Designing a nanobody against a DUF1905 domain-containing protein

The target is a DUF1905 domain-containing protein from an Acidimicrobiia bacterium: MTDRDGGAGYSFSGRLFQTETEAAWVFVGLPAEAADEIAEATTPGRGFGSIRVTARIGSTEWQTSLFPSREFGTYLLPIKRAVRERERIDTGESADVWICLIEQ

The starting nanobody, numbered sequentially along its chain: QVQLVESGGGLVQAGGSLRLSCAASGSGFDITGGGWYRQAPGKQREVVATSILAGPPEYADSVKGRFTISRDNDKNTVDLQMNNLKPEDTADYYCRARLWEDTGKEDDYWGQGTQVTVSS

All structures and binding effects here are computed predictions, not measurements.

What does Leu53Val/Ala54Arg/Arg98Tyr do to predicted affinity? In the binder's CDR2, Leu53 nestles against target Glu22, Trp25, Phe27, Phe67 and Pro78, while Ala54 touches Phe27 and hydrogen-bonds to Glu22 through backbone. CDR3's Arg98 meets target Phe48 and Ser50. Predicted affinity falls sharply, and no reliable pose emerges. Shrinking the leucine and crowding its neighbor may spoil the fit against this aromatic patch.

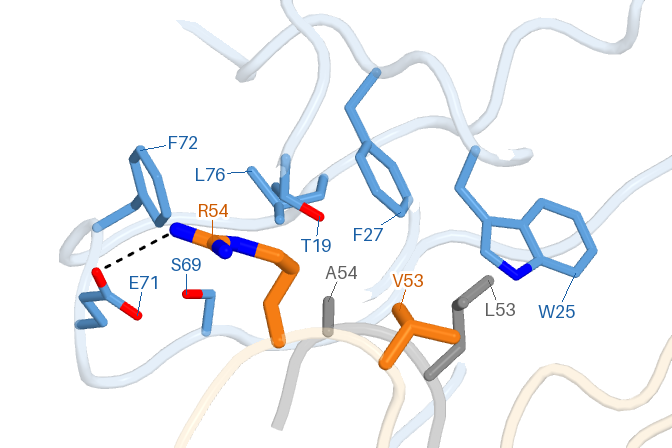
Ala54Arg and Leu53Val near target Trp25 and Phe27, with old side chains gray, new ones orange and target residues blue. These views use one predicted model apiece and draw its polar contacts as dashes; the discussion ignores those that don't recur across predictions.

How does Gly33Asp change modelled binding? This CDR1 glycine only grazes target Phe48. Binding is predicted to stay about level. The aspartate rests against Phe48, but a carboxylate probably gains little from an aromatic ring. The starting sequence remains the working design.

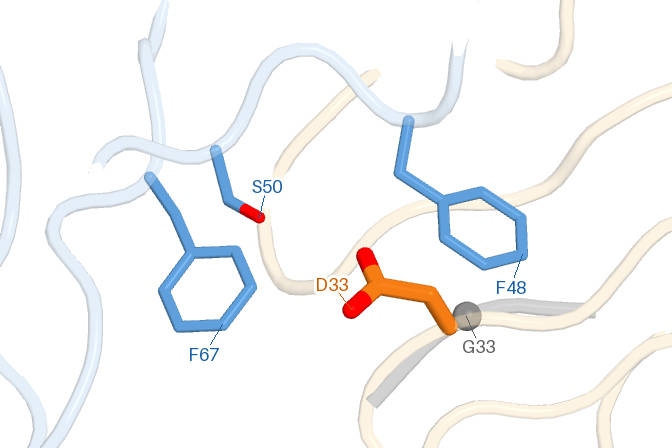
Gly33Asp with target Phe48, Ser50 and Phe67.

Is the binder predicted to bind better with Trp100Ala/Gly104Tyr/Asp108Val? In CDR3, Trp100 lies against target Gln63, Thr64 and Lys80, Gly104 skims Arg52 and Gln63, and Asp108 skims Gly47 and Phe48. No, about the same, so the swaps are left behind. Ala100 makes no lasting contact and the other two stay peripheral, suggesting that the big indole contributes little on this polar surface.

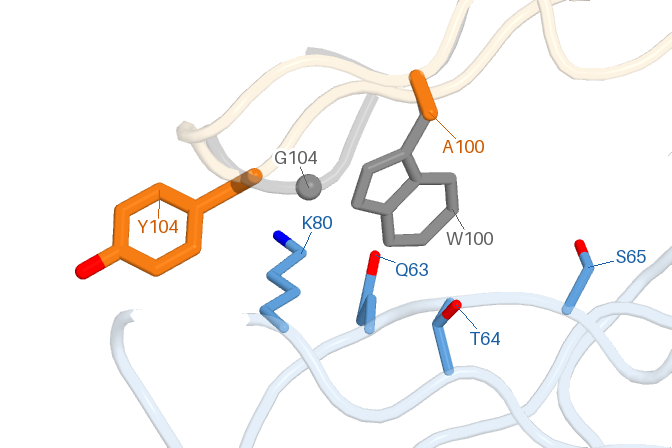
Trp100Ala and Gly104Tyr with target Gln63, Thr64 and Lys80.

Should Gly33Arg/Ala54Leu/Asp108Gly go into affinity maturation? Binder Gly33 and Asp108 sit at the fringe of target Phe48, and Ala54 meets Glu22 and Phe27. No, it seems to undermine binding. The model finds no convincing pose. Position 54 may lack room for a larger residue, though no swap here is tested alone.

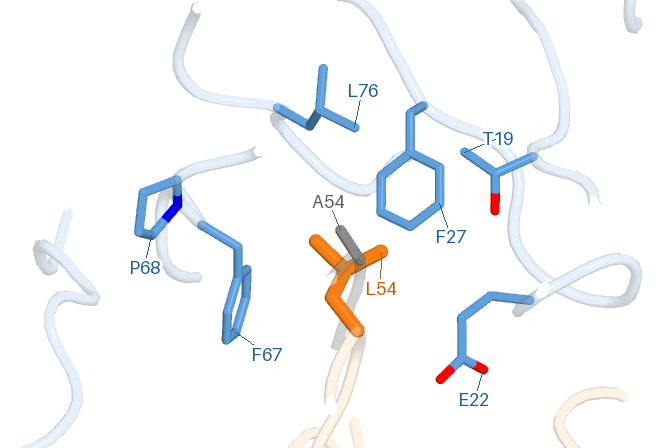
Ala54Leu with target Glu22, Phe27 and Leu76.

Could Ile31Asn/Leu53Arg/Glu106Val weaken the modelled interaction? The binder's Ile31 brushes target Trp25, Leu53 occupies the aromatic patch, and Glu106 hydrogen-bonds to target Ser65. Yes, it likely does, and the pose becomes uncertain. Losing leucine's hydrophobic fit among the rings is a plausible cause.

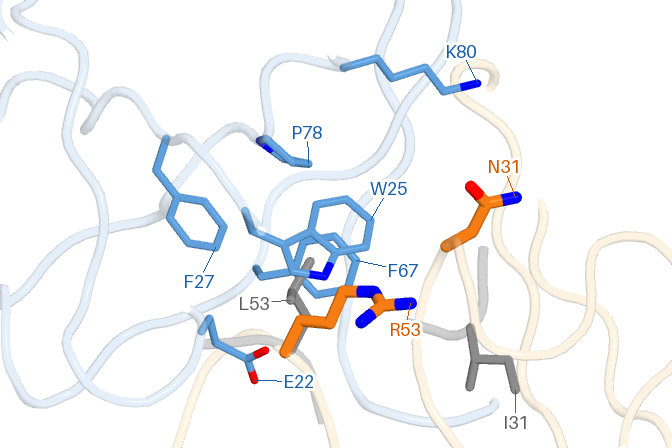
Leu53Arg and Ile31Asn, laid onto the earlier design's pose, near target Trp25, Phe27 and Phe67.

Is the Ala97Leu variant a weaker or stronger partner in the model? CDR3's Ala97 hardly reaches target Phe48. Apparently neither. Leucine remains just as marginal, so its extra bulk probably buries nothing useful, and the alanine stays.

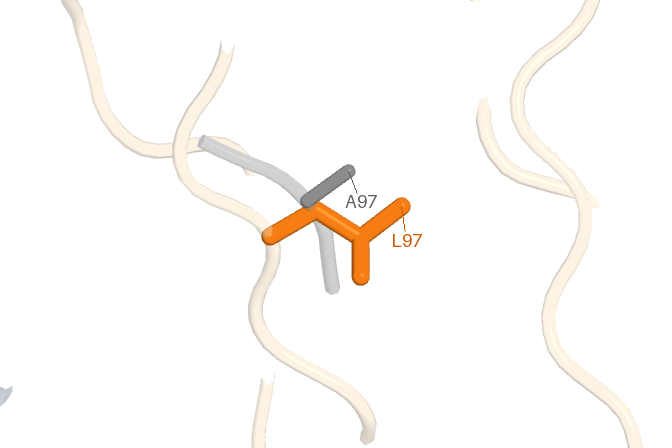
Ala97Leu, with no target residue close enough to draw.

What does Asp30Thr/Gly33Val/Leu53Thr do to computed affinity? Binder Asp30 leans on target Trp25, Gly33 borders Phe48, and Leu53 sits among Trp25, Phe27 and Phe67. The prediction is lower affinity, with no trustworthy pose. Smaller, more polar threonine may fill leucine's place poorly, though the CDR1 swaps could also matter.

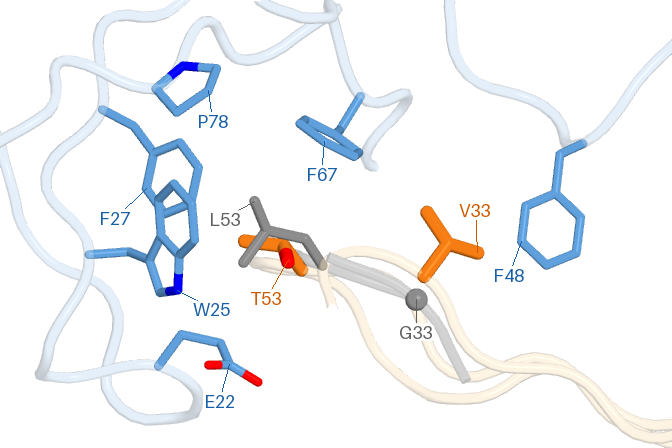
Leu53Thr and Gly33Val with target Trp25, Phe27, Phe48 and Phe67.

How does Ile52Ser/Arg98Gly/Gly104Ala change predicted binding? Binder Ile52 bridges target Phe48 and Phe67, Arg98 touches Phe48 and hydrogen-bonds to Ser50, and Gly104 lies loosely by Arg52 and Gln63. It erodes predicted binding and leaves the pose unresolved. Trimming the side chains at 52 and 98 probably strips cover from target Phe48.

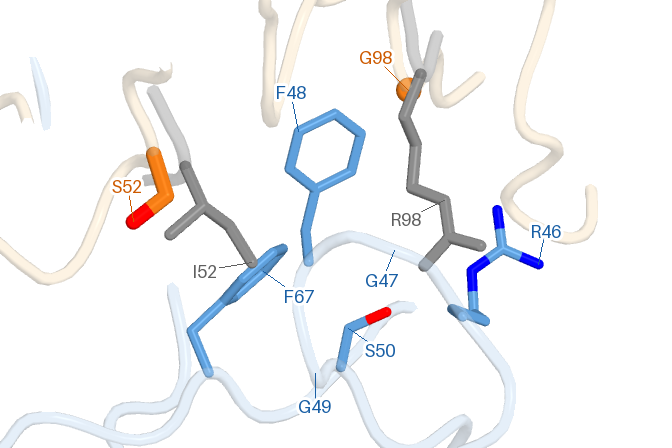
Ile52Ser and Arg98Gly with target Phe48, Ser50 and Phe67.

Does the model favor binding with Ile52Pro/Leu53Tyr/Asp102Gly? Binder Ile52 and Leu53 share target Phe67, while Asp102 just reaches Lys80. No, it fares worse, without a dependable pose. Proline may distort CDR2, and tyrosine may not match the space leucine fills. The working design is still the original.

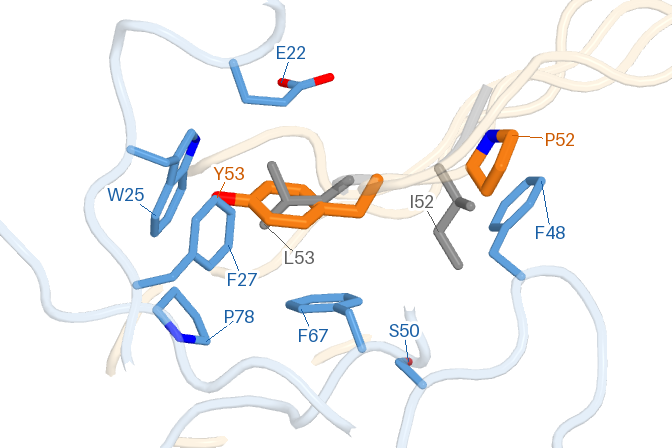
Leu53Tyr and Ile52Pro with target Trp25, Phe27, Phe48 and Phe67.

Should Trp100Glu be taken into maturation? The binder's tryptophan lies over target Gln63, Thr64 and Lys80. Yes, predicted binding improves greatly, and this becomes the working design. Glu100 hydrogen-bonds to target Thr64, and binder Thr50 now meets Phe48, although binder Arg98 ends up near the like-charged target Arg52. An acid probably suits this polar strand beside Lys80, supplying a bond that neither tryptophan nor alanine makes.

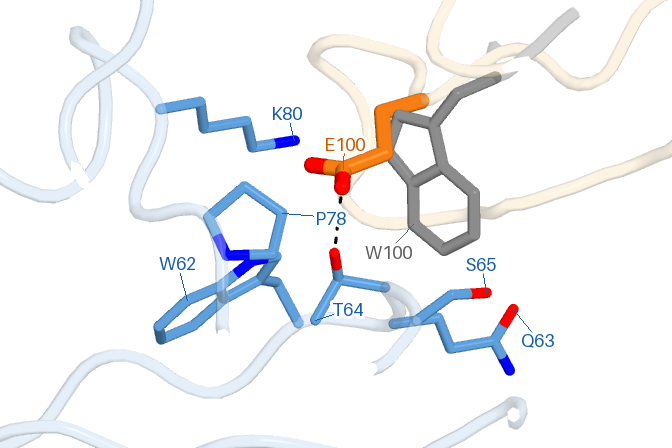
Trp100Glu with target Thr64, Ser65 and Lys80.

Could Arg98Gln/Gly104Ala/Glu106Val weaken predicted binding? Binder Arg98 now touches target Phe48 and Arg52 and hydrogen-bonds to Ser50 and Ser65. Gly104 pairs backbones with target Gln63, and Glu106 forms a salt bridge with Arg52 and hydrogen-bonds to Gln63 and Ser65. Unlikely; it should strengthen binding, and all three swaps join the working design. Gln98 keeps the serine bonds without the positive charge, and Glu100 gains bonds to target Ser65 and Lys80. Relieved repulsion may outweigh the polar bonds lost at 104 and 106, though the credit is shared.

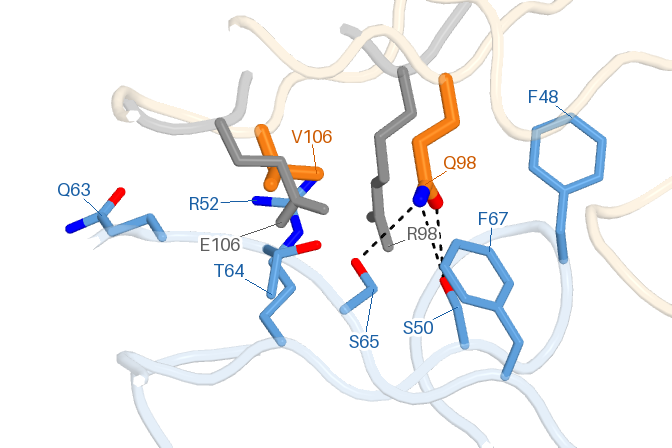
Arg98Gln and Glu106Val with target Ser50, Arg52, Thr64 and Ser65.

Is Ile52Leu/Asp102Ser/Lys105Leu a weaker or stronger modelled partner? Binder Ile52 now contacts target Phe48 and Pro68, Asp102 hovers near Trp62, Lys80 and Ala82, and Lys105 grazes Gln63. Stronger, it appears, and the swaps are carried forward. Leu52 also reaches target Ser50 and Phe67, Leu105 settles against Arg52, Gln63 and Thr64, and Ser102 stays marginal. Closer packing and less positive charge near target Arg52 could both help.

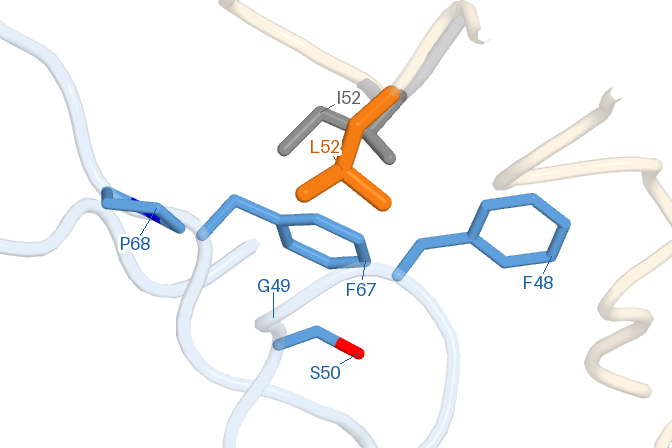
Ile52Leu with target Phe48, Ser50, Phe67 and Pro68.

What does Asp108Trp do to expected affinity? The binder's aspartate sits just off target Gly47, Phe48 and Arg52. Expected affinity drops, so the aspartate stays. Tryptophan lies against target Arg46, Gly47 and Phe48, and this added contact does not explain the loss.

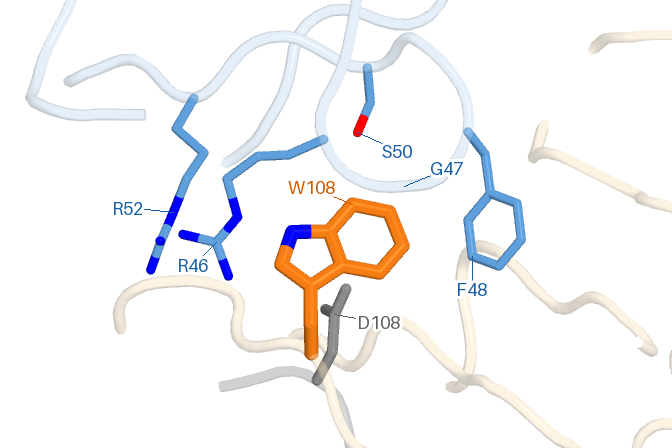
Asp108Trp with target Arg46, Gly47 and Phe48.

How does Thr32Ser/Thr50Met/Ser102Asp change computed binding? Binder Thr32 touches target Trp25 and Phe67, Thr50 touches Phe48, and Ser102 is at the rim near Lys80. Computed binding suffers badly, and the variant is dropped. Ser32 and Met50 keep the same partners, while Asp102 adds a backbone hydrogen bond to target Lys80 and contact with Ala82. The contacts leave the decline unexplained.

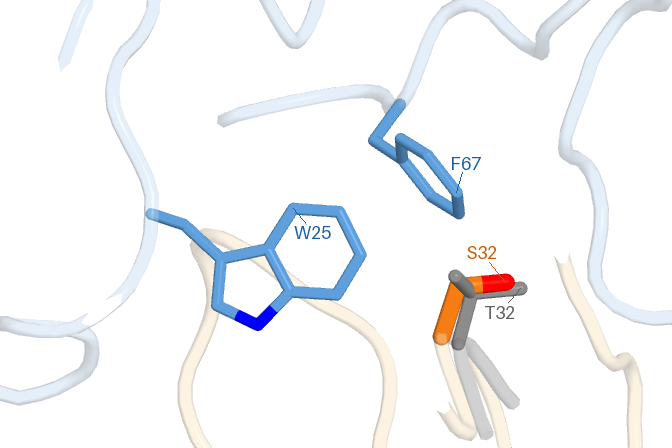
Thr32Ser with target Trp25 and Phe67.

Is binding predicted to improve with Leu52Ile/Thr103Gly/Leu105Lys? Binder Leu52 spans target Phe48, Ser50, Phe67 and Pro68, Thr103 rests on Trp62 and pairs backbones with Gln63, and Leu105 covers Arg52, Gln63 and Thr64. No, the prediction worsens. Ile52 loses target Ser50, Gly103 lets go, and Lys105 only skims Gln63. CDR3's hold on the strand probably loosens, and the working design stands.

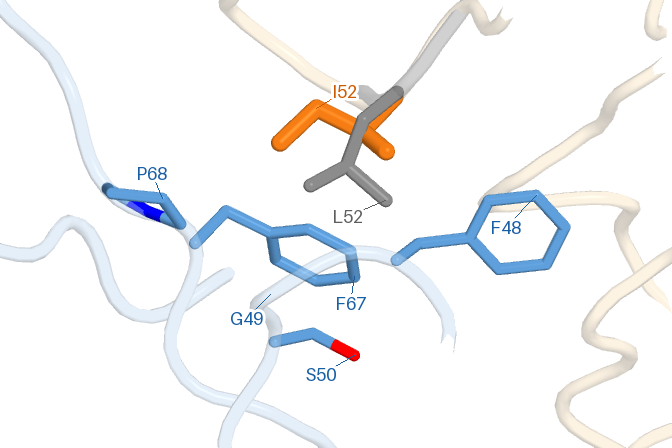
Leu52Ile with target Phe48, Ser50 and Phe67.

Should Thr32Ser/Glu101Asp/Asp108Gln go into maturation? Binder Thr32 contacts target Trp25 and Phe67, Glu101 has a backbone hydrogen bond to Lys80, and Asp108 borders Phe48. No, it seems to undermine binding severely. Asp101 keeps its bond and Gln108 meets target Phe48, but Ser32 loses Trp25, Glu100 loses Ser65 and Thr103 loses Trp62. Both variants containing Thr32Ser fall steeply, hinting that threonine's methyl matters, though neither isolates it.

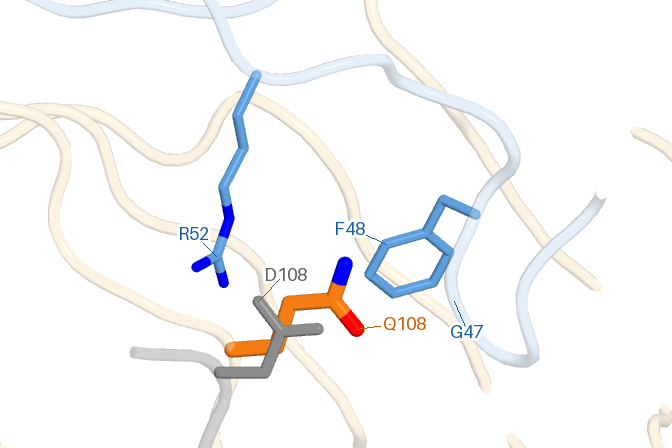
Asp108Gln with target Gly47, Phe48 and Arg52.

The best design overall carries Ile52Leu/Arg98Gln/Trp100Glu/Asp102Ser/Gly104Ala/Lys105Leu/Glu106Val and is predicted to bind far better than the start, with a confidently modelled interface: QVQLVESGGGLVQAGGSLRLSCAASGSGFDITGGGWYRQAPGKQREVVATSLLAGPPEYADSVKGRFTISRDNDKNTVDLQMNNLKPEDTADYYCRAQLEESTALVDDYWGQGTQVTVSS

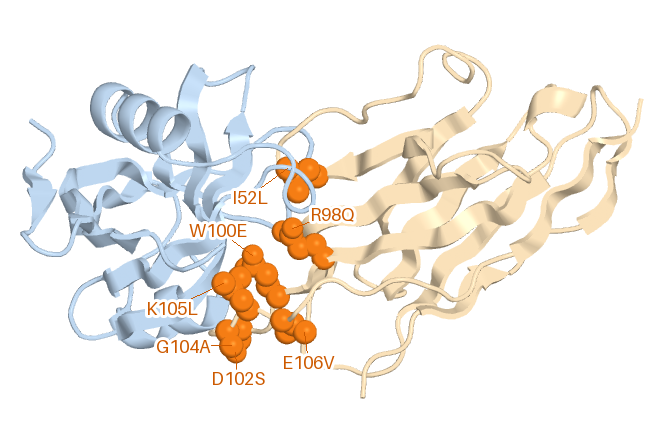
The final complex, target pale blue and binder pale orange, with side chains that differ from the start as orange spheres.

The predictions favor a binder that covers the target's aromatic residues with aliphatic side chains and meets its polar strand with hydrogen bonds. On the aromatic side, that means leucines at binder positions 52 and 53, a small residue at 54 and threonine at 32, against target Trp25, Phe27, Phe48 and Phe67. Binder Arg71 and Glu58 add salt bridges to target Glu22 and Arg70.

In CDR3, the clearest preference is glutamate at 100, facing target Thr64, Ser65 and Lys80. Evidence from combined swaps also favors neutral Gln98 by target Ser50, Thr103 along Trp62 and Gln63, and Leu105 against Arg52. The predictions argue against tryptophan at 108 and, less directly, against replacing Leu53, enlarging Ala54, trimming Thr32 or putting positive charge near target Arg52.